The target is a bacterial protein of the nuclear transport factor 2 family: MSEAIVQKQVEAYNSRDVNQFLSYYSQTITIYQHPDELLVSGLAQMKQRYGRFFEQNPELHCEIVNRIVFGPYVIDFEKVTGTTEKCVLEAVAIYRVEAGLIQQVYFL

The starting binder is a nanobody of 122 residues: EVQLVESGGGLVQPGRSLTLSCAASGFIFSKNPMGWYRQAPGKQRELVAAIKNARIAYADSVKGRFTISRDNAKNSIYLQMNSLRPEDTALYYCALIEDKGFNLGEDNVKYWGQGTQVTVSS

Modelled complex:
Amino acid sequence: MSEAIVQKQVEAYNSRDVNQFLSYYSQTITIYQHPDELLVSGLAQMKQRYGRFFEQNPELHCEIVNRIVFGPYVIDFEKVTGTTEKCVLEAVAIYRVEAGLIQQVYFL
Amino acid sequence: EVQLVESGGGLVQPGRSLTLSCAASGFIFSKNPMGWYRQAPGKQRELVAAIKNARIAYADSVKGRFTISRDNAKNSIYLQMNSLRPEDTALYYCALIEDKGFNLGEDNVKYWGQGTQVTVSS
Repeated sequence: MSEAIVQKQVEAYNSRDVNQFLSYYSQTITIYQHPDELLVSGLAQMKQRYGRFFEQNPELHCEIVNRIVFGPYVIDFEKVTGTTEKCVLEAVAIYRVEAGLIQQVYFL
Repeated sequence: EVQLVESGGGLVQPGRSLTLSCAASGFIFSKNPMGWYRQAPGKQRELVAAIKNARIAYADSVKGRFTISRDNAKNSIYLQMNSLRPEDTALYYCALIEDKGFNLGEDNVKYWGQGTQVTVSS
């Protein structure tokens, strides 16, 4: 269940469908950068951040290089291409899924 | 006052390696991305690599050959440049980047170093 939700949001990300993407997140979603920097709180901030990002980057593509699934947690090593800087972005994201929705994202 | 001091540039033969260092001082904490940009003669300044914690970016042209790393205790970043080519010849700049969602465009650089010259030539 946790993996399926995270995978569906990756697919929505890769089609730049902001409404479908947001549908996999809880209204109380938080996104942190390790160790304690809050980046996003709530769906309104999510829509603003990702809506603009998707609109500005029509070639955006996230590849999941490696994935660990453990209970409510999914840990993805991501490579993102298609940004305007013509670069490859690498990140590790930790997702916590409960009640069928992503509740928290934690970037290392 | 933020200061960025690059070192490690030089003249090397194609296929060889260099390591660039950038020591940062002043008001720099772990929240800001840091990176390397380069400018070849007659060209625009371009991103080479950037790092914020485990989030890393590489220009397509250097992927697989260059590695950026960070030492928070020394407030330093490094660029390991392997398999150097003549087209890597450029002035390499250390940069402190505005922390706005890992946006790495040149317009988001807050502070630049003086640059260190790398010349790859036989």

Residues are numbered sequentially along each chain, not by an antibody scheme. The structures and the effects of each edit are computed rather than measured.

The site lies along the edge of a target strand, where binder Ile56, Tyr58 and Asp60 form backbone hydrogen bonds with target Glu90, Val88 and Lys86. Nearby, Lys52 in the binder's CDR2 loop makes a salt bridge to target Glu37, and Phe102 in its CDR3 loop rests on target Leu89. Each mutant is made from the working design, meaning the best sequence so far.

## Ile56→Leu

Is the Ile56→Leu mutant predicted to outperform the starting design at binding? Yes, it is. Both versions of this CDR2 residue make the same backbone hydrogen bond with target Glu90, so the contacts don't explain the gain. Leucine branches farther from the backbone, which may ease the local fit. Leu56 joins the working design.

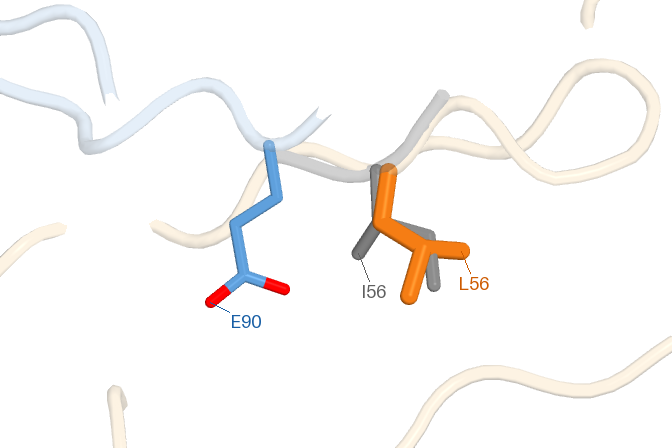
Ile56→Leu beside target Glu90, with the old side chain in gray, the new one in orange and the target in blue. Each close-up shows one of several predicted models, with close polar atoms joined by dashes; a bond that most other predictions lack is treated as absent in the text.

## Arg55→Tyr

Is Arg55→Tyr expected to enhance affinity, reduce it or be neutral? It is expected to reduce it. In the working design, Arg55 of CDR2 lies against target Phe107. Tyrosine might seem a natural partner for that ring, but the mutant cannot be placed reliably on the target, leaving its contacts unknown. Arg55 stays.

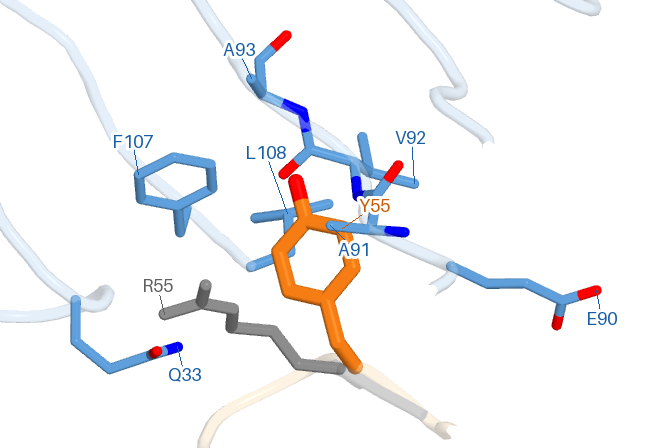
Arg55→Tyr laid onto the earlier design's pose, near target residues including Gln33, Ala91 and Phe107.

## Asn53→Gly

Would Asn53→Gly be expected to raise or lower binding relative to the working design? Raise it, most likely. The CDR2 asparagine sits against target Gln33 and hydrogen-bonds to the backbone of target His34, while glycine only grazes target Gln33 and Leu108. Since contact is lost, the benefit may come from letting the loop bend more comfortably. Gly53 is kept.

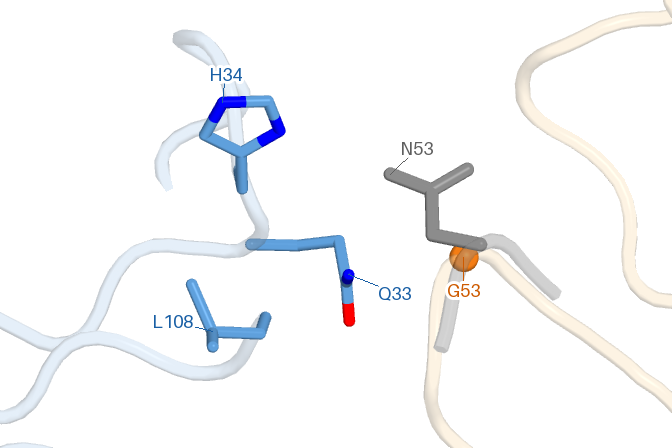
Asn53→Gly with target Gln33, His34 and Leu108.

## Gly53→Asn and Gly105→Ser

Does a mutant with Gly53→Asn and Gly105→Ser beat the working design in predicted binding? No, it falls far short. Binder Asn53 recovers its contacts with target Gln33 and His34. In CDR3, the backbone hydrogen bond from Gly105 to target Glu85 gives way to a faint touch from serine. Undoing the previous gain probably accounts for some of the loss, and serine may add to it. Both glycines stay.

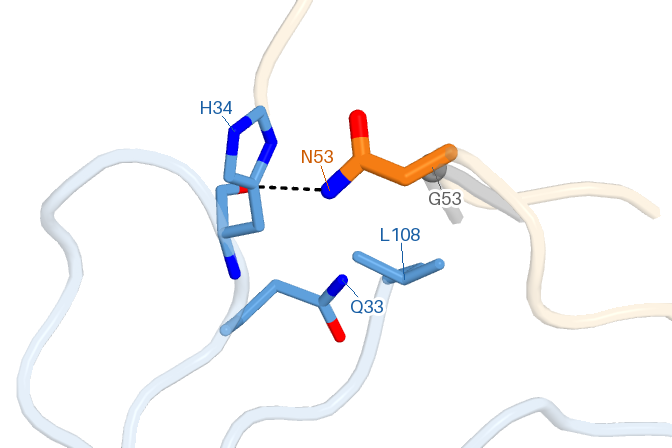
Gly53→Asn with target Gln33, His34 and Leu108.

## Lys52→Gly

Is Lys52→Gly modelled as affinity-enhancing, affinity-reducing or neutral? Strongly affinity-reducing, by prediction. Binder Lys52 leans on target Gln33 and pairs its positive charge with target Glu37. Glycine has no side chain for either job, and no dependable binding arrangement emerges. The design seems to rely on this lysine at this stage, and keeps it.

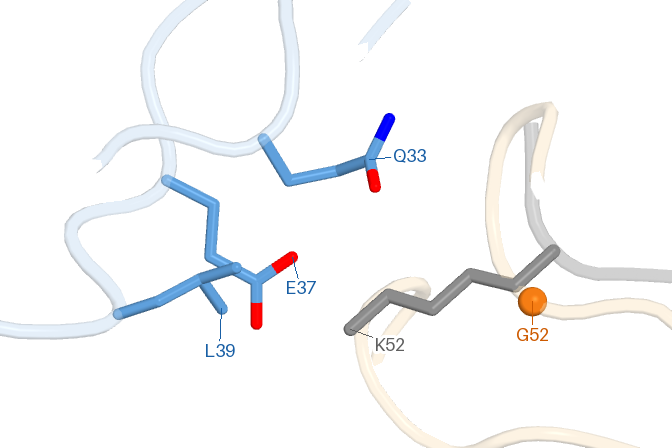
Lys52→Gly with target Gln33, Glu37 and Leu39.

## Leu56→His and Ala57→Val

Would Leu56→His with Ala57→Val be expected to raise or lower binding? Lower it, and by a lot. Binder Leu56 pairs its backbone with target Glu90, while Ala57 skims target Val88 and Leu89. The mutant's position on the target is uncertain. A polar ring or a bulkier neighbor could upset the strand pairing, but their effects can't be separated. Neither edit is kept.

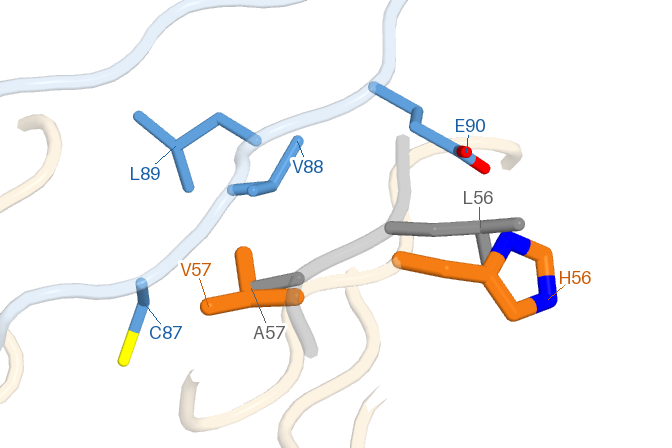
Leu56→His and Ala57→Val along target Cys87, Val88, Leu89 and Glu90.

## Leu56→Tyr and Leu104→Val

Is a mutant with Leu56→Tyr and Leu104→Val predicted to bind better than the working design? Yes, it comes out ahead. Binder Tyr56 preserves the backbone bond to target Glu90. In CDR3, Leu104 brushes target Glu85 and Leu89, whereas the shorter valine brushes target Cys87. These small shifts don't reveal which edit helps, and both are carried forward.

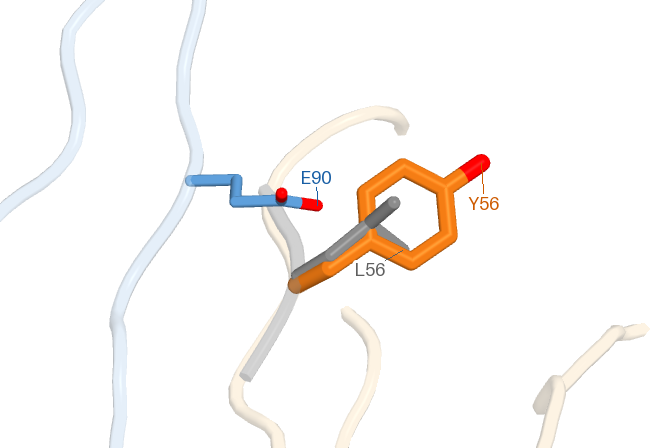
Leu56→Tyr beside target Glu90.

## Asp107→Glu

Does Asp107→Glu enhance predicted affinity, reduce it or leave it alone? It leaves it about the same. Neither acid at this CDR3 position holds a lasting contact with the target, which may be why the extra length matters little. Binder Ala57 and Phe102 settle against target Leu89 without a net benefit. Asp107 stays.

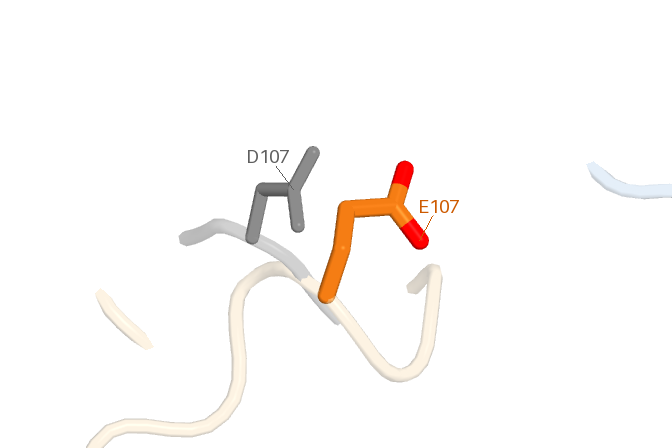
Asp107→Glu, with no target residue close enough to be drawn.

## Gly101→Leu and Asn103→Asp

Would Gly101→Leu with Asn103→Asp be expected to raise or lower binding? Raise it, most likely. In CDR3, Gly101 hardly reaches target Arg49, and Asn103 has no consistent partner. The new Leu101 nestles against target Leu39, Val40 and Arg49 and makes a backbone hydrogen bond to that arginine, while Asp103 meets target Phe53.

The charges also line up better. Binder Asp99 gains a salt bridge to target Arg49 and no longer sits close to the like charge of target Glu37, and binder Lys63 is similarly relieved of target Lys79. Binder Leu47 adds contact with target Glu85. Covering a hydrophobic patch and easing repulsion could both help, though neither edit can be credited alone. Both enter the working design.

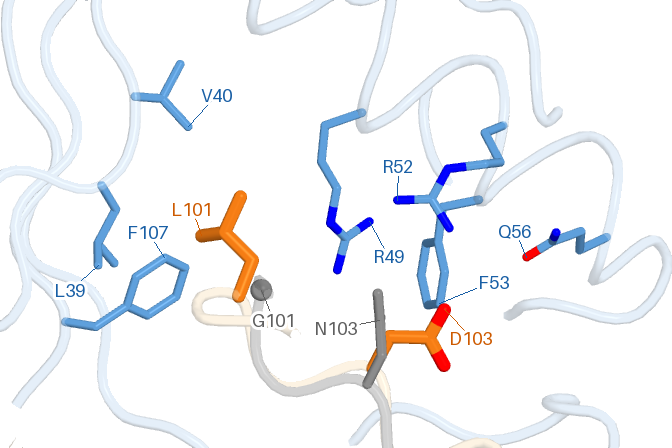
Gly101→Leu and Asn103→Asp among target residues including Leu39, Val40, Arg49 and Phe53.

## Phe102→Trp

Does the Phe102→Trp mutant outperform the working design in modelled binding? No, it underperforms badly. Either ring at this CDR3 position rests on target Leu89, but with tryptophan, binder Leu47 in the framework loses its packing against target Glu85. The larger ring may push the surrounding interface out of place. Phe102 stays.

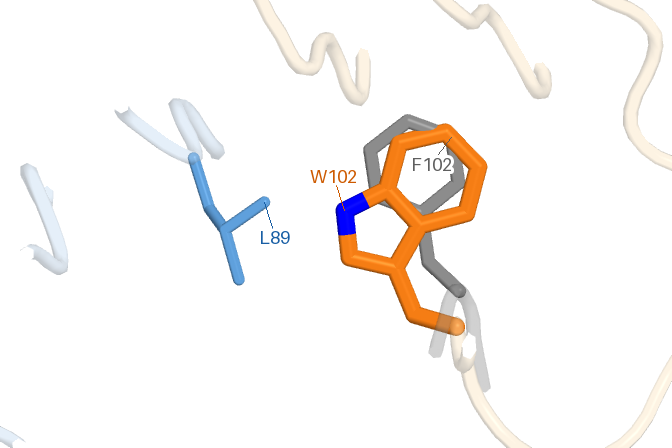
Phe102→Trp beside target Leu89.

## Lys52→Gly again

On the current working design, is Lys52→Gly predicted to be affinity-enhancing, affinity-reducing or neutral? Neutral, this time. The salt bridge to target Glu37 disappears, and glycine scarcely reaches target Gln33. Elsewhere, binder Leu101 gains contact with target Phe107, while binder Glu106 approaches the like charge of target Glu85. Perhaps the broader CDR3 contact now holds the binder in place without the lysine. With nothing gained, Lys52 stays.

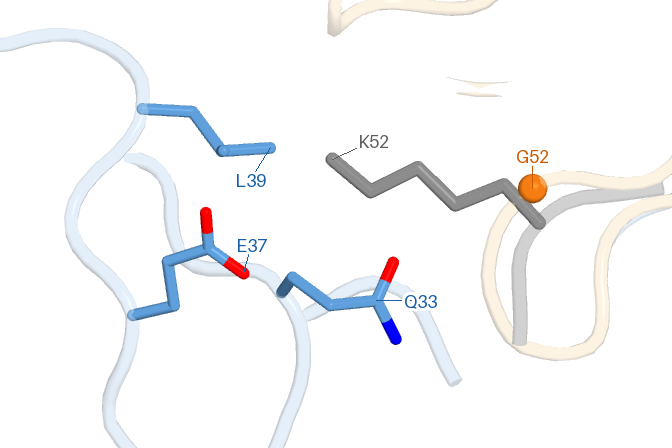
Lys52→Gly near target Gln33, Glu37 and Leu39.

## Tyr56→Leu and Asp107→Glu

Would Tyr56→Leu with Asp107→Glu be expected to raise or lower binding? Neither; predicted binding is about the same. Binder Leu56 keeps tyrosine's backbone bond to target Glu90, and binder Glu107 just reaches target Gln56, where aspartate has no regular contact. The working design is unchanged.

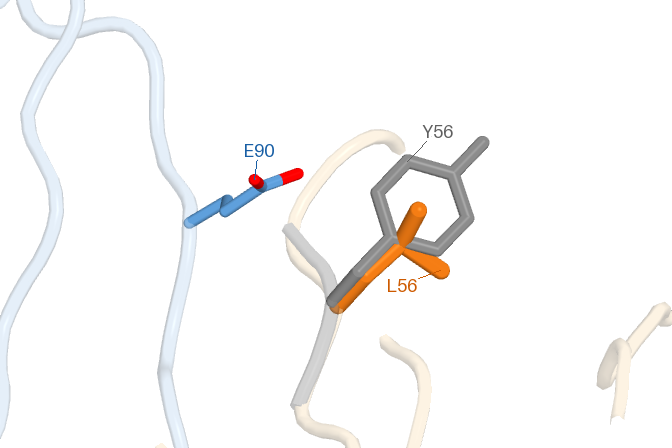
Tyr56→Leu beside target Glu90.

## Gly53→Leu and Tyr56→Asn

Is a mutant with Gly53→Leu and Tyr56→Asn predicted to bind better? No, it does far worse. Binder Asn56 retains the backbone bond to target Glu90, and Leu53 presses on target Gln33, which glycine only grazes. Next door, however, binder Ala54 loses its backbone hydrogen bond with target Leu108. A side chain at binder position 53 may distort CDR2, though Asn56 could share the blame. Both edits are dropped.

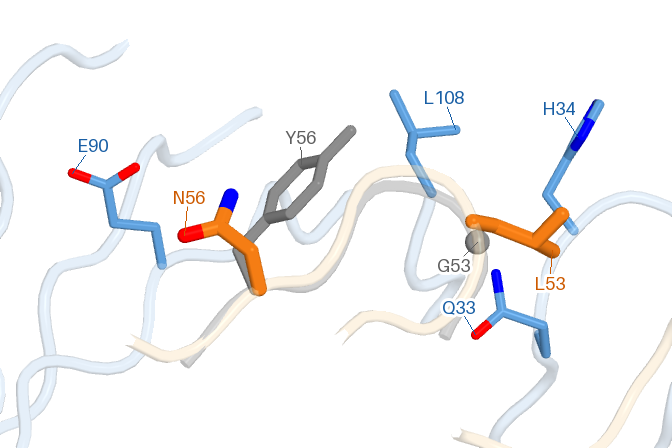
Tyr56→Asn and Gly53→Leu with target Gln33, His34, Glu90 and Leu108.

## Tyr56→Ile and Val104→Leu

Does Tyr56→Ile with Val104→Leu enhance, reduce or preserve computed affinity? It reduces it. Binder Ile56 still bonds to target Glu90, while Leu104 keeps valine's light touch on target Glu85 but not on Cys87. That glutamate gains a hydrogen bond from the backbone of binder Gly105, but also has the negative charge of binder Asp103 nearby. This repulsion may contribute, as may isoleucine, which earlier trailed leucine. Neither edit is kept.

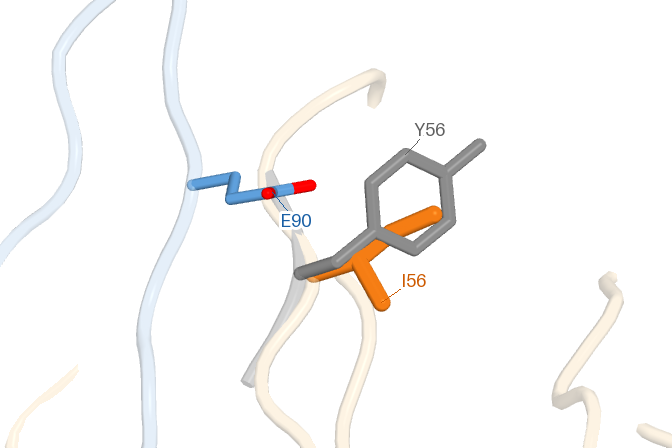
Tyr56→Ile beside target Glu90.

## Tyr56→Leu

Would Tyr56→Leu alone be expected to raise or lower binding? Neither, most likely. Both binder residues make the backbone bond to target Glu90. The tie hints that Leu104→Val drove the gain when it arrived with tyrosine, although CDR3 has changed since then. Tyr56 stays.

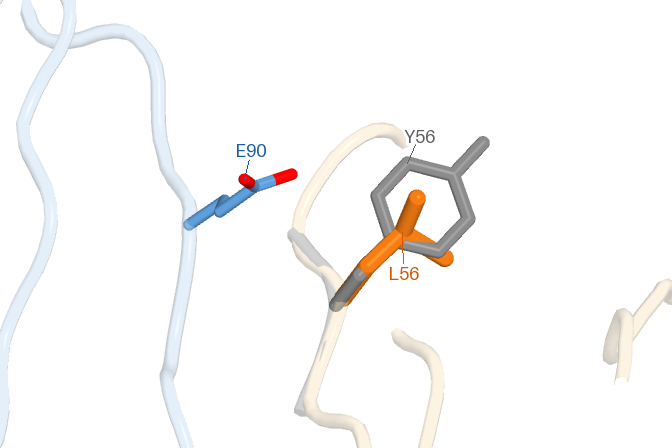
Tyr56→Leu next to target Glu90.

## Lys52→Asp

Does the Lys52→Asp mutant outperform the working design in predicted binding? No, it underperforms. Aspartate gives up the salt bridge to target Glu37 and only skims target Gln33 and Leu108. Glycine loses that bridge at no cost on this same design, so the trouble may be aspartate itself, perhaps its negative charge in the neighborhood of target Glu37. Lys52 stays.

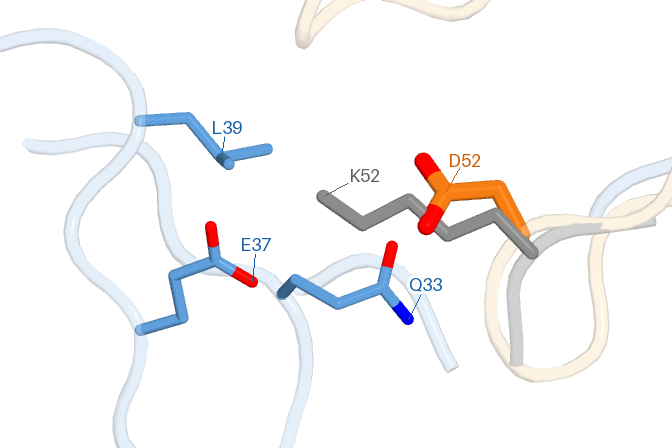
Lys52→Asp with target Gln33, Glu37 and Leu39.

## Asp107→Glu again

With CDR3 now altered, is Asp107→Glu expected to enhance affinity, reduce it or be neutral? Neutral once more. Neither side chain engages the target consistently, and the binder's charge is unchanged. Asp107 remains.

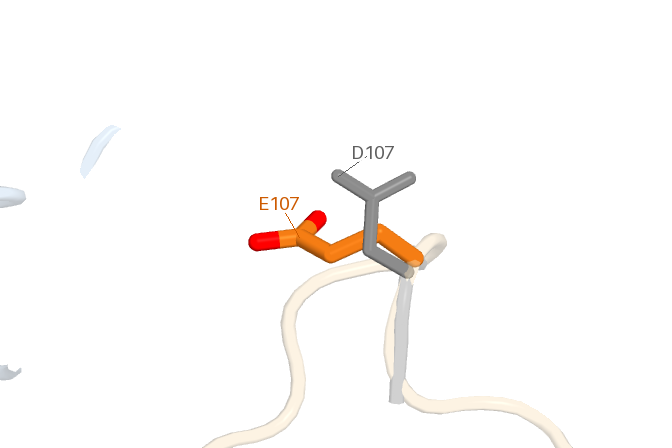
Asp107→Glu, with no target residue near enough to show.

## Asp99→Gln

Would Asp99→Gln be expected to raise or lower binding? Lower it, most likely. Asp99 in CDR3 now forms salt bridges with target Arg49 and Arg52, which neutral glutamine trades for a hydrogen bond to target Glu37. Binder Leu101 and Leu47 lose their packing against target Val40 and Glu85, respectively, and binder Lys63 again nears target Lys79. The charge pairs seem to help position the wider interface, and Asp99 stays.

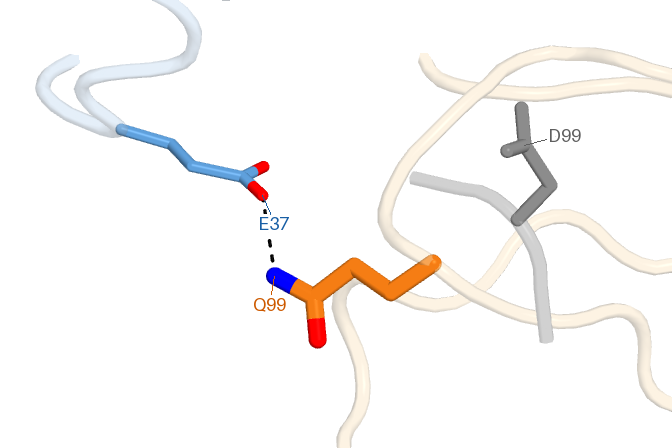
Asp99→Gln near target Glu37, with the old binder laid onto the new pose.

## What this target wants

The best design overall is: EVQLVESGGGLVQPGRSLTLSCAASGFIFSKNPMGWYRQAPGKQRELVAAIKGARYAYADSVKGRFTISRDNAKNSIYLQMNSLRPEDTALYYCALIEDKLFDVGEDNVKYWGQGTQVTVSS

It carries Asn53→Gly, Ile56→Tyr, Gly101→Leu, Asn103→Asp and Leu104→Val. Its predicted binding is far better than the starting design's, and its interface is modelled with confidence.

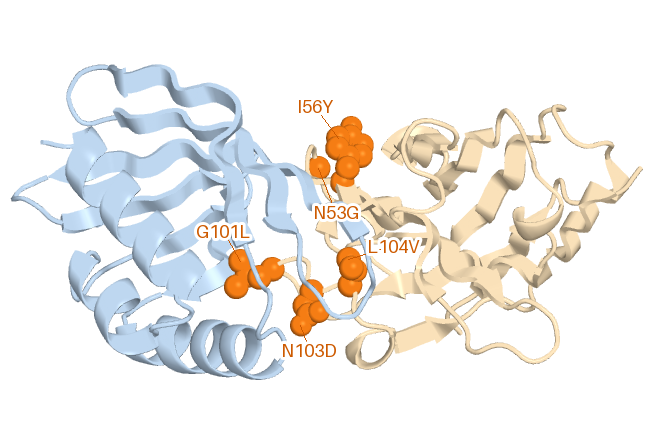
The final complex, with the target in pale blue, the binder in pale orange and side chains that differ from the start as orange spheres.

The predictions favor a binder that pairs backbone to backbone with the target, using Ala54, Tyr56, Tyr58 and Asp60 against target Leu108, Glu90, Val88 and Lys86. Within CDR2, they favor glycine at 53, leucine or tyrosine at 56, and arginine at 55 against target Phe107. Binder Lys52 complements target Glu37, though glycine is tolerated there in the final design.

In CDR3, they favor leucine at 101 over target Leu39 and Val40, phenylalanine at 102 on target Leu89, and a negative charge at 99 facing target Arg49 and Arg52. Binder Asp103 and Val104 belong to favored pairs of edits but are untested alone, and either acid serves at binder position 107.

The predictions argue against giving the binder aspartate at 52, asparagine at 53, tyrosine at 55, isoleucine at 56, glutamine at 99 or tryptophan at 102. Extra bulk appears welcome where it reaches uncovered hydrophobic surface, and risky where it could disturb a loop that already fits.